# Side-chain replacements in a nanobody designed against a bacterial iron-sulfur cluster repair di-iron protein

Target, the iron-sulfur cluster repair di-iron protein: MKKRATQTLEEEHHIIQKVVGVMAILVEDLDKGKKPEVGILRNLVEFMQVFADKCHHGKEESILFPLLESKGVPVNGCPLGILIHEHQNGRKLVAELGEATEAYVEGKPEGHNLLRTSLQGLVNLYPNHIWKEDYLLFPMTDKILNEEEQQDLVEKFELVERTIGLDVHHRFEQLAATLAEK

Starting binder, a nanobody (VHH): EVQLVESGGGLVQPGGSLTLSCAASGFTVSGRVMAWYRQAPGKKRELVAGITPFGLTPYMDSVKGRFTISRDNAKNSVYLQMNSLRAEDTAVYYCATHEDPDSSAMRFEDFDLWGQGTLVTVSS

Computed backbone of the complex, before any changes:
């Protein structure tokens, strides 16, 4: 059987979940008074902006969701409306994490709380968001789309990936492996 | 020999609390995807909560903030603390995982080890 477009997105979810798991560890570290490395924090921000948002959510918002809408799935309801809202919330939280990271590095008194709050926000949002896509969205997609439509999506997703570059996937796989060692 | 056994179900009034337990035998729960599902009469099983291999605990929206999943590796068990129970929480609750310990798949059809279930009834 040919690989479905939804399987590509599910594989990306595994990588994203690994990175979000590191964020949960960092929240615990902050609560114990441990200082996260600045390089790790900046790498997390880059991962979330490029891999999770530009690539992964880009495939969903620019390609998958419009196709589902054309098949009669309403954009202002379950599940698409909620998922789009959660993408916007995630994007805002990543921006806040970036700002919090720089405040923390600069030694501002509010830096610790800002960092903890933004990390915790992402840890709260992403696991439930990913599960809704894996549990509801992708099975629904597989019911609605035939094999030809699935292969058309695969080709469009591959174009997005080539535009971002093969070294992006390698960098984020290395990032995930490095973070798992901690 | 490989088995999941749920316990802790019962009758509770709206607003009450219950703790469900899922004891594993023949394998370890550590590092696995573990999930709680529920099935109300006449409905399909639905995902309630999970623990990922990476320590994250996703919840369905209607139980978020009321239910807490946890894992105790020393007791080889997974728990579901259910607070502020509502009538719509009435269901048979099932614990589930993958036969393949390395699987991180999240779709319902990928879960292939299931307990027998424990009944939770929320009634005034």

The modelled site lay almost entirely on target helices. One part came from near the N-terminus and included E10, H14, Q17, K18, V20 and G21, while the other ran from P127 to about D142 and included the aromatic residues W131 and Y135. The starting nanobody met this surface with its CDR2 and CDR3 loops and with part of its framework. Within that framework, L47 rested against target W131 and Y135, and D61 formed a salt bridge with target K132.

All structures and all effects on binding described here were computed rather than measured. Each trial made one replacement in the current lead, meaning the best design up to that point, and was compared with it.

## 1. G50M

Binder G50, in CDR2, made only glancing contact with target W131. Replacing it with methionine left predicted binding about the same, and the starting design remained the current lead. M50 had no consistent contact with the target. A hydrophobic side chain near a tryptophan can help if the two surfaces meet, but this one was apparently accommodated without engaging the ring.

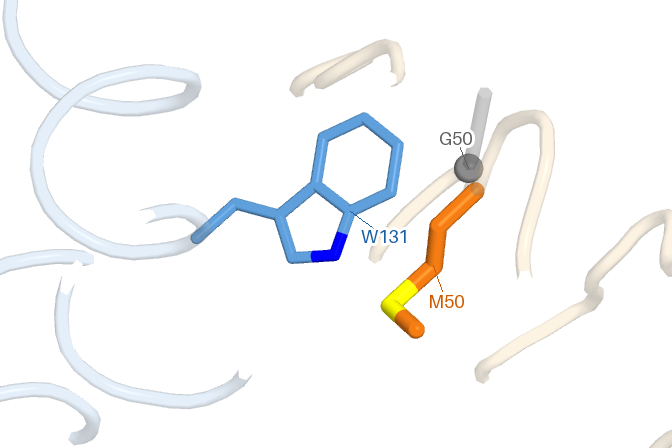
G50M beside target W131, with the old side chain in gray, the new one in orange and the target in blue. The close-ups each come from a single predicted structure, whose polar contacts are dashed; some don't hold up in repeat predictions, and the text doesn't count them.

## 2. L56F

In CDR2, binder L56 lay against target Q17, V20, G21 and P127, bridging the two parts of the site. Phenylalanine here was predicted to weaken binding, so leucine stayed. The variant could not be placed on the target with confidence, which left its contacts unknown. A glycine in a helix, such as target G21, often leaves a shallow hollow, and a rigid aromatic ring may have fitted this one less well than leucine did.

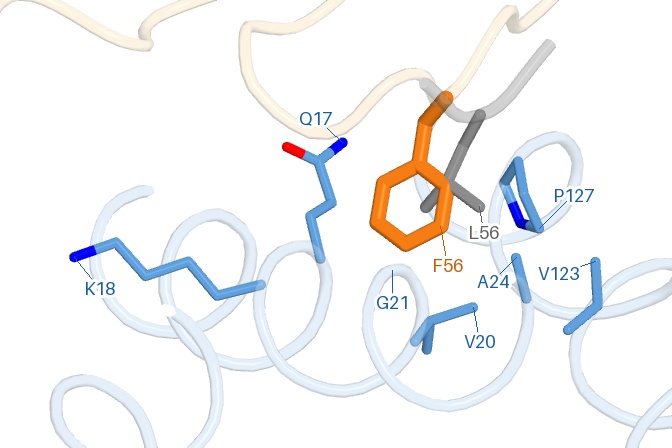
L56F among target residues including Q17, V20, G21 and P127.

## 3. R107G

Binder R107, in CDR3, formed salt bridges with target E10 and D142 and a hydrogen bond with T6, while also lying near the positive charge of target R4. The glycine variant came out behind in the prediction and was set aside. No reliable bound arrangement emerged for it. Removing the side chain would relieve any repulsion from R4, but losing the link between the acidic residues probably cost more. Glycine may also have made the loop more flexible.

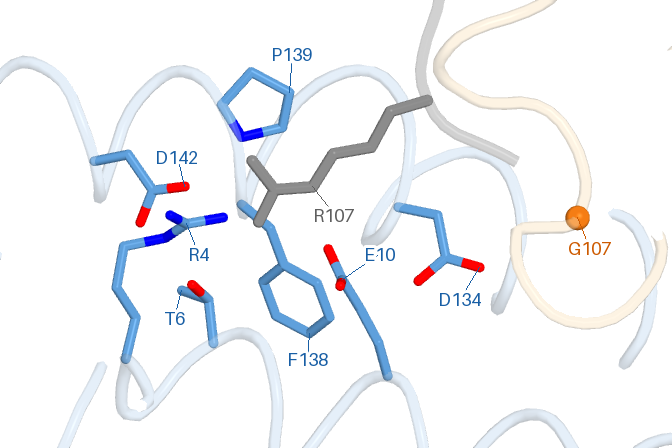
R107G laid onto the earlier design's pose, with target residues including R4, T6, E10 and D142.

## 4. F54R

The ring of binder F54, in CDR2, rested on target H14, Q17 and K18. Exchanging it for arginine brought a predicted loss, and F54 was retained. The geometry of the new complex was uncertain. Although these target residues are polar, the histidine ring and the carbon stems of glutamine and lysine offer surfaces that suit an aromatic group. Arginine probably covered them less well and may have brought a positive charge close to K18.

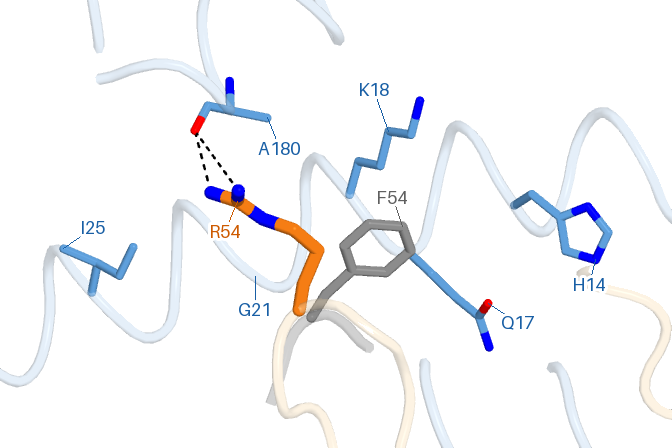
F54R with nearby target residues, including H14, Q17 and K18.

## 5. P58R

Binder P58, also in CDR2, sat against target P127, N128 and W131. With arginine in its place, binding was predicted to weaken, and the current lead was unchanged. The model gave no dependable position for this variant. Proline restrains the backbone and presents a compact nonpolar ring that pairs well with tryptophan, and a long, charged side chain plausibly gave up both advantages.

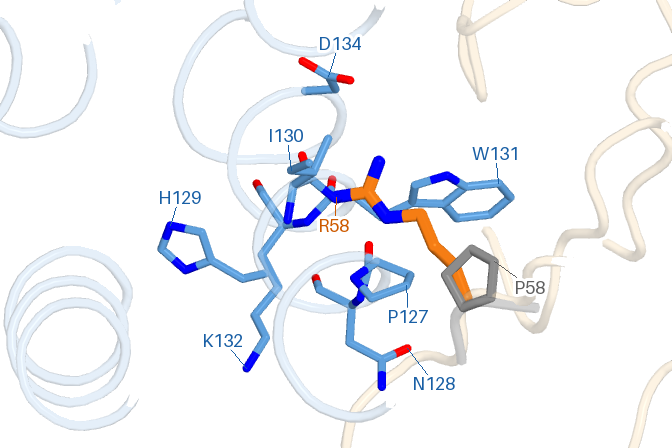
P58R superimposed on the earlier design's pose, with target residues including P127, N128, W131 and K132.

## 6. A35S

Binder A35, in CDR1, had no persistent contact with the target. Serine, which adds only a hydroxyl group, came out behind in the prediction and was not kept. Its complex was not modelled with confidence, and the contacts did not explain the loss. This position usually faces the interior of a nanobody, so a polar group might have disturbed the support beneath the binding loops.

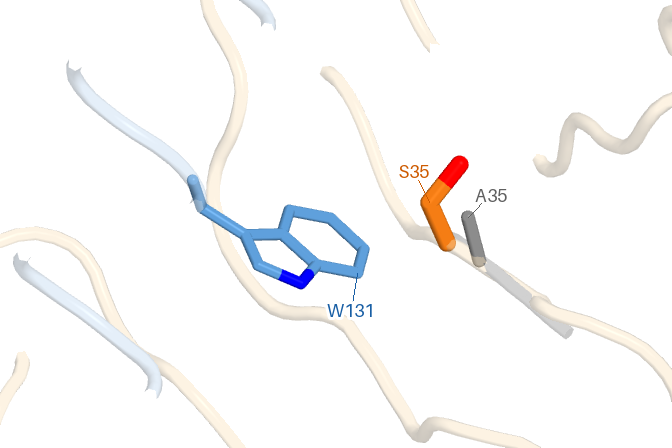
A35S shown with target W131.

## 7. S104W

In CDR3, binder S104 touched target H14 and formed a hydrogen bond with it. Tryptophan at this position was predicted to weaken binding, so serine remained. How the variant would sit on the target was unresolved. The large indole ring may have crowded the space around H14 while failing to reproduce the hydrogen bond of the small hydroxyl group.

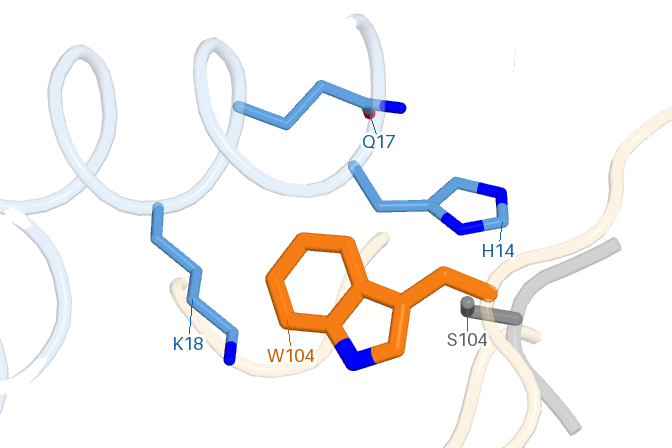
S104W near target H14, Q17 and K18.

## 8. V33L

Binder V33, in CDR1, made no regular contact with the target. Lengthening it to leucine produced a predicted loss, leaving the starting design as the current lead. The variant had no trustworthy bound model, and no direct contact accounted for the result. Any effect probably passed through neighbouring binder residues as they were arranged in this design.

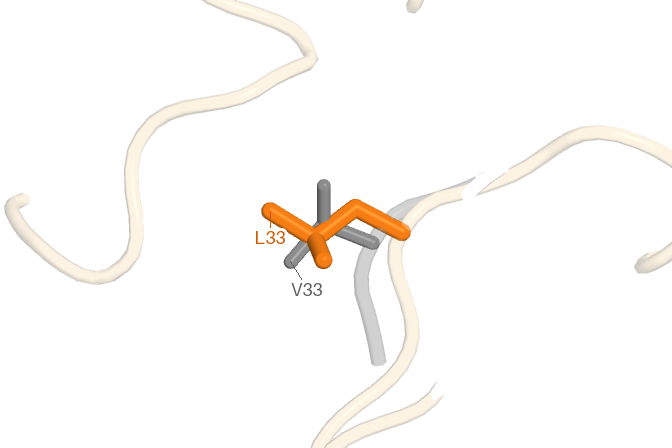
V33L, with no target residue close enough to be drawn.

## 9. P53E

Binder P53 lay next to F54 in CDR2 but had no lasting contact of its own with the target. Glutamate here was predicted to strengthen binding, and the P53E variant became the current lead. E53 formed a hydrogen bond with target H14, a residue already engaged by binder F54 and S104. A carboxylate is a good acceptor for a histidine NH, so the added bond was a likely source of the gain. Release of the proline's backbone restraint could also have contributed.

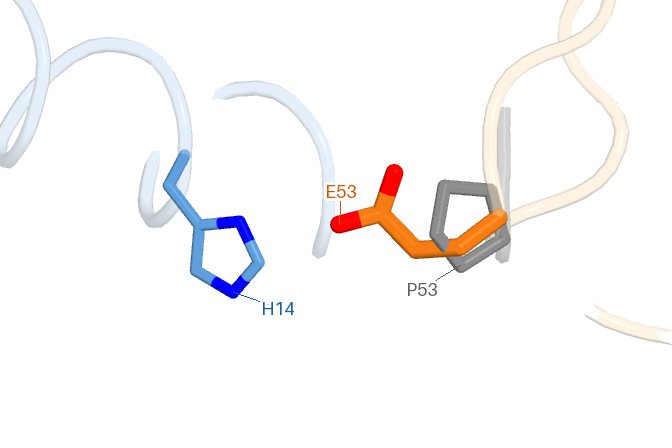
P53E beside target H14.

## 10. S104N

In the current lead, which now carried P53E, binder S104 still formed its hydrogen bond with target H14. Asparagine came out about level in the prediction and was not adopted. N104 kept a hydrogen bond to H14 and also leaned against that residue, without evident benefit. Taken with S104W, this suggested that the position accepted a small polar partner for the histidine more readily than a bulky ring, although the two replacements were made in different backgrounds.

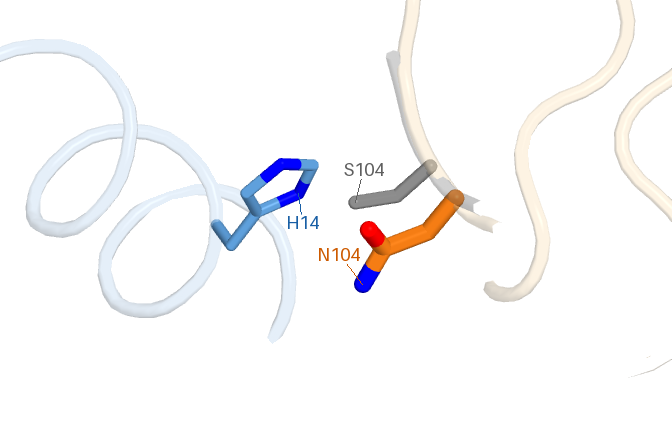
S104N beside target H14.

## 11. Y59R

Binder Y59, in CDR2, was joined to target N128 by a backbone hydrogen bond. Replacing it with arginine gave a predicted gain, making P53E/Y59R the current lead. R59 preserved the backbone bond and added no new target contact, while binder K64 lost a contact with N128. These changes did not explain the improvement. The target carries many acidic residues, so a longer-range attraction to the added positive charge was one possibility, but R59 formed no salt bridge with it.

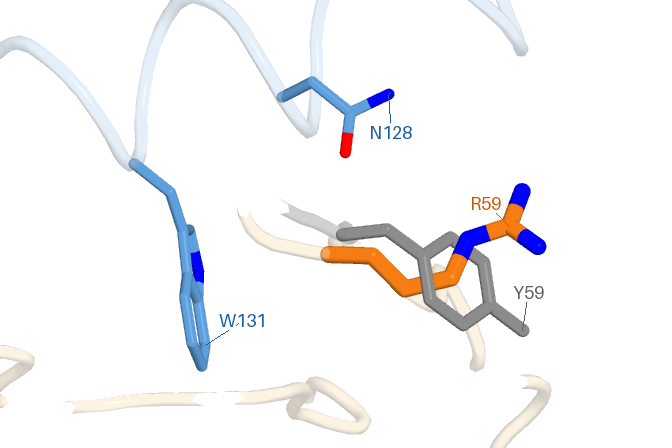
Y59R with target N128 and W131.

## 12. M106L

Binder M106, in CDR3, lay against target W131 and D134 in the current lead. Leucine made no appreciable difference to predicted binding, and methionine was kept. L106 touched the same target residues. Either medium-sized hydrophobic side chain seemed able to cover this patch, with no apparent need for the sulfur or the extra flexibility of methionine.

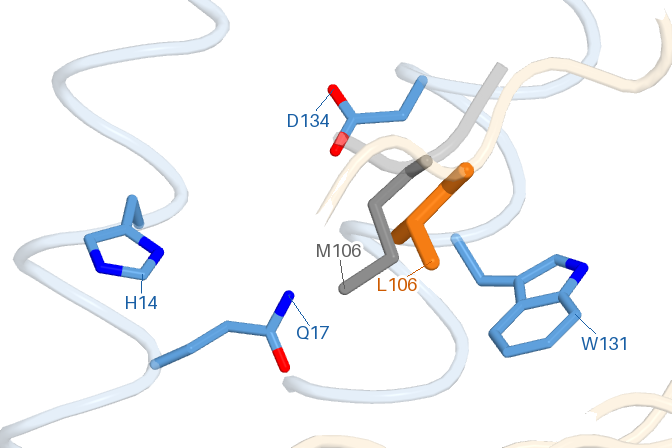
M106L with target H14, Q17, W131 and D134.

## 13. L56I

Binder L56 still occupied the patch formed by target Q17, V20, G21 and P127. Its isomer isoleucine came out far behind in the prediction and was discarded. The variant could not be positioned reliably on the target. Isoleucine is similar to leucine in size and hydrophobicity, but it branches next to the backbone, which changes both its reach and its preferred conformations. Together with L56F, the result pointed to a requirement for leucine's particular shape.

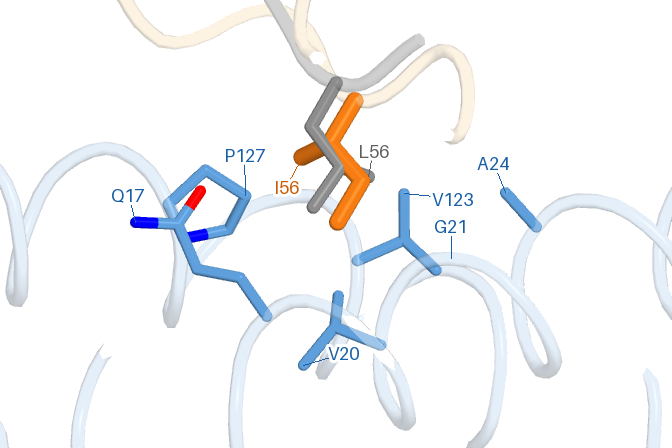
L56I among target Q17, V20, G21, A24, V123 and P127.

## 14. V33L

Binder V33 remained without a consistent target contact in the P53E/Y59R design, where the leucine replacement was made again. This time it was predicted to strengthen binding, and V33L/P53E/Y59R became the current lead. L33 likewise made no sustained contact, so the interface offered no direct explanation.

The same replacement had been a predicted loss in trial 8, which suggested that its effect depended on the rest of the binder. CDR1 lies beside CDR2 in the nanobody fold, and leucine may have supported the altered CDR2 better than the original one. The trials did not separate the roles of P53E and Y59R in this reversal.

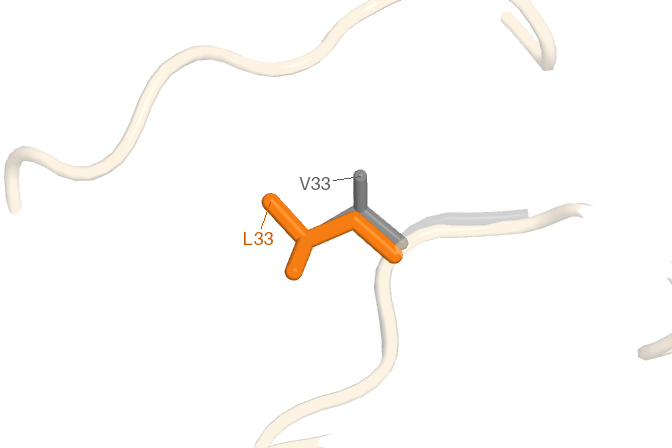
V33L in close-up, with no target residue near enough to appear.

## 15. P58F

In the current lead, binder P58 rested against target P127 and W131. Phenylalanine caused a large predicted loss, and proline was retained. F58 touched both of those residues as well as target N128. Elsewhere, binder S104 gained close contact with target H14, and binder D61 was no longer near the like charge of target E86.

These changes looked favorable and therefore did not account for the outcome. Because arginine had also been a predicted loss here, the likeliest reading was that proline's compact shape or its restraint on CDR2 mattered more than added contact.

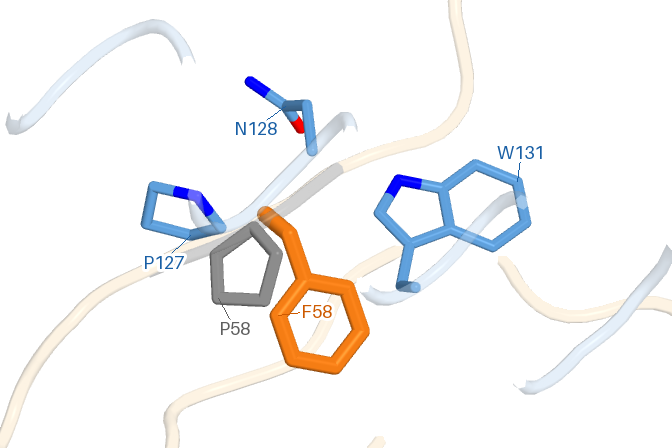
P58F with target P127, N128 and W131.

## The best design and what the target favored

The best design was V33L/P53E/Y59R, which came out far ahead of the start in the prediction and had a confidently modelled interface.

Final sequence: EVQLVESGGGLVQPGGSLTLSCAASGFTVSGRLMAWYRQAPGKKRELVAGITEFGLTPRMDSVKGRFTISRDNAKNSVYLQMNSLRAEDTAVYYCATHEDPDSSAMRFEDFDLWGQGTLVTVSS

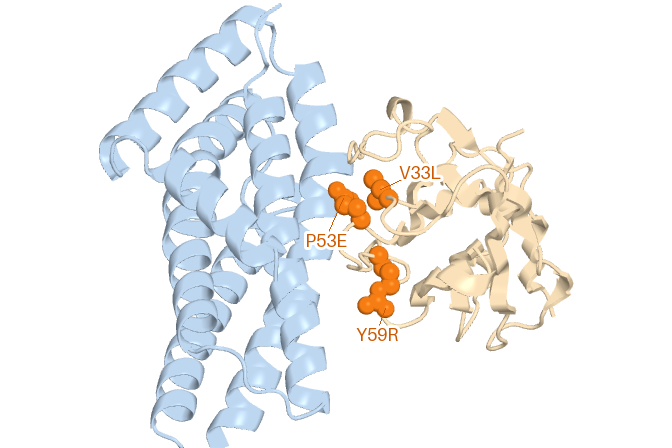
The whole final complex, with the target in pale blue, the binder in pale orange and the side chains of V33L/P53E/Y59R as orange spheres.

The predictions favored a closely fitted nonpolar surface on binder CDR2. It consisted of an aromatic ring at position 54 against target H14, Q17 and K18, leucine at 56 against Q17, V20, G21 and P127, and proline at 58 against P127 and W131. Binder position 106 extended this surface over target W131 and D134 and accepted either methionine or leucine. In the framework, binder Y37 met target Y135, L47 met W131 and Y135, and D61 paired with K132, although none of these framework positions was varied.

Around that core, the predictions favored polar groups matched to specific partners. Target H14 was suited by glutamate at binder position 53 and by a small hydrogen-bonding residue, serine or asparagine, at 104. Arginine at binder position 107 linked target E10 and D142 and, in the final model, also lay against F138 and P139. Arginine at binder position 59 and leucine at 33 were favored for reasons the contacts did not reveal, the latter only when E53 and R59 were already present.

The predictions argued against replacing binder F54 or P58 with arginine, placing a large ring at 56, 58 or 104, moving the branch point of L56, removing the R107 side chain, or adding a hydroxyl at 35. Extra bulk at position 50 brought no predicted benefit. Across this site, they favored side chains of the fitting shape and polarity over those that were merely larger or touched more of the target.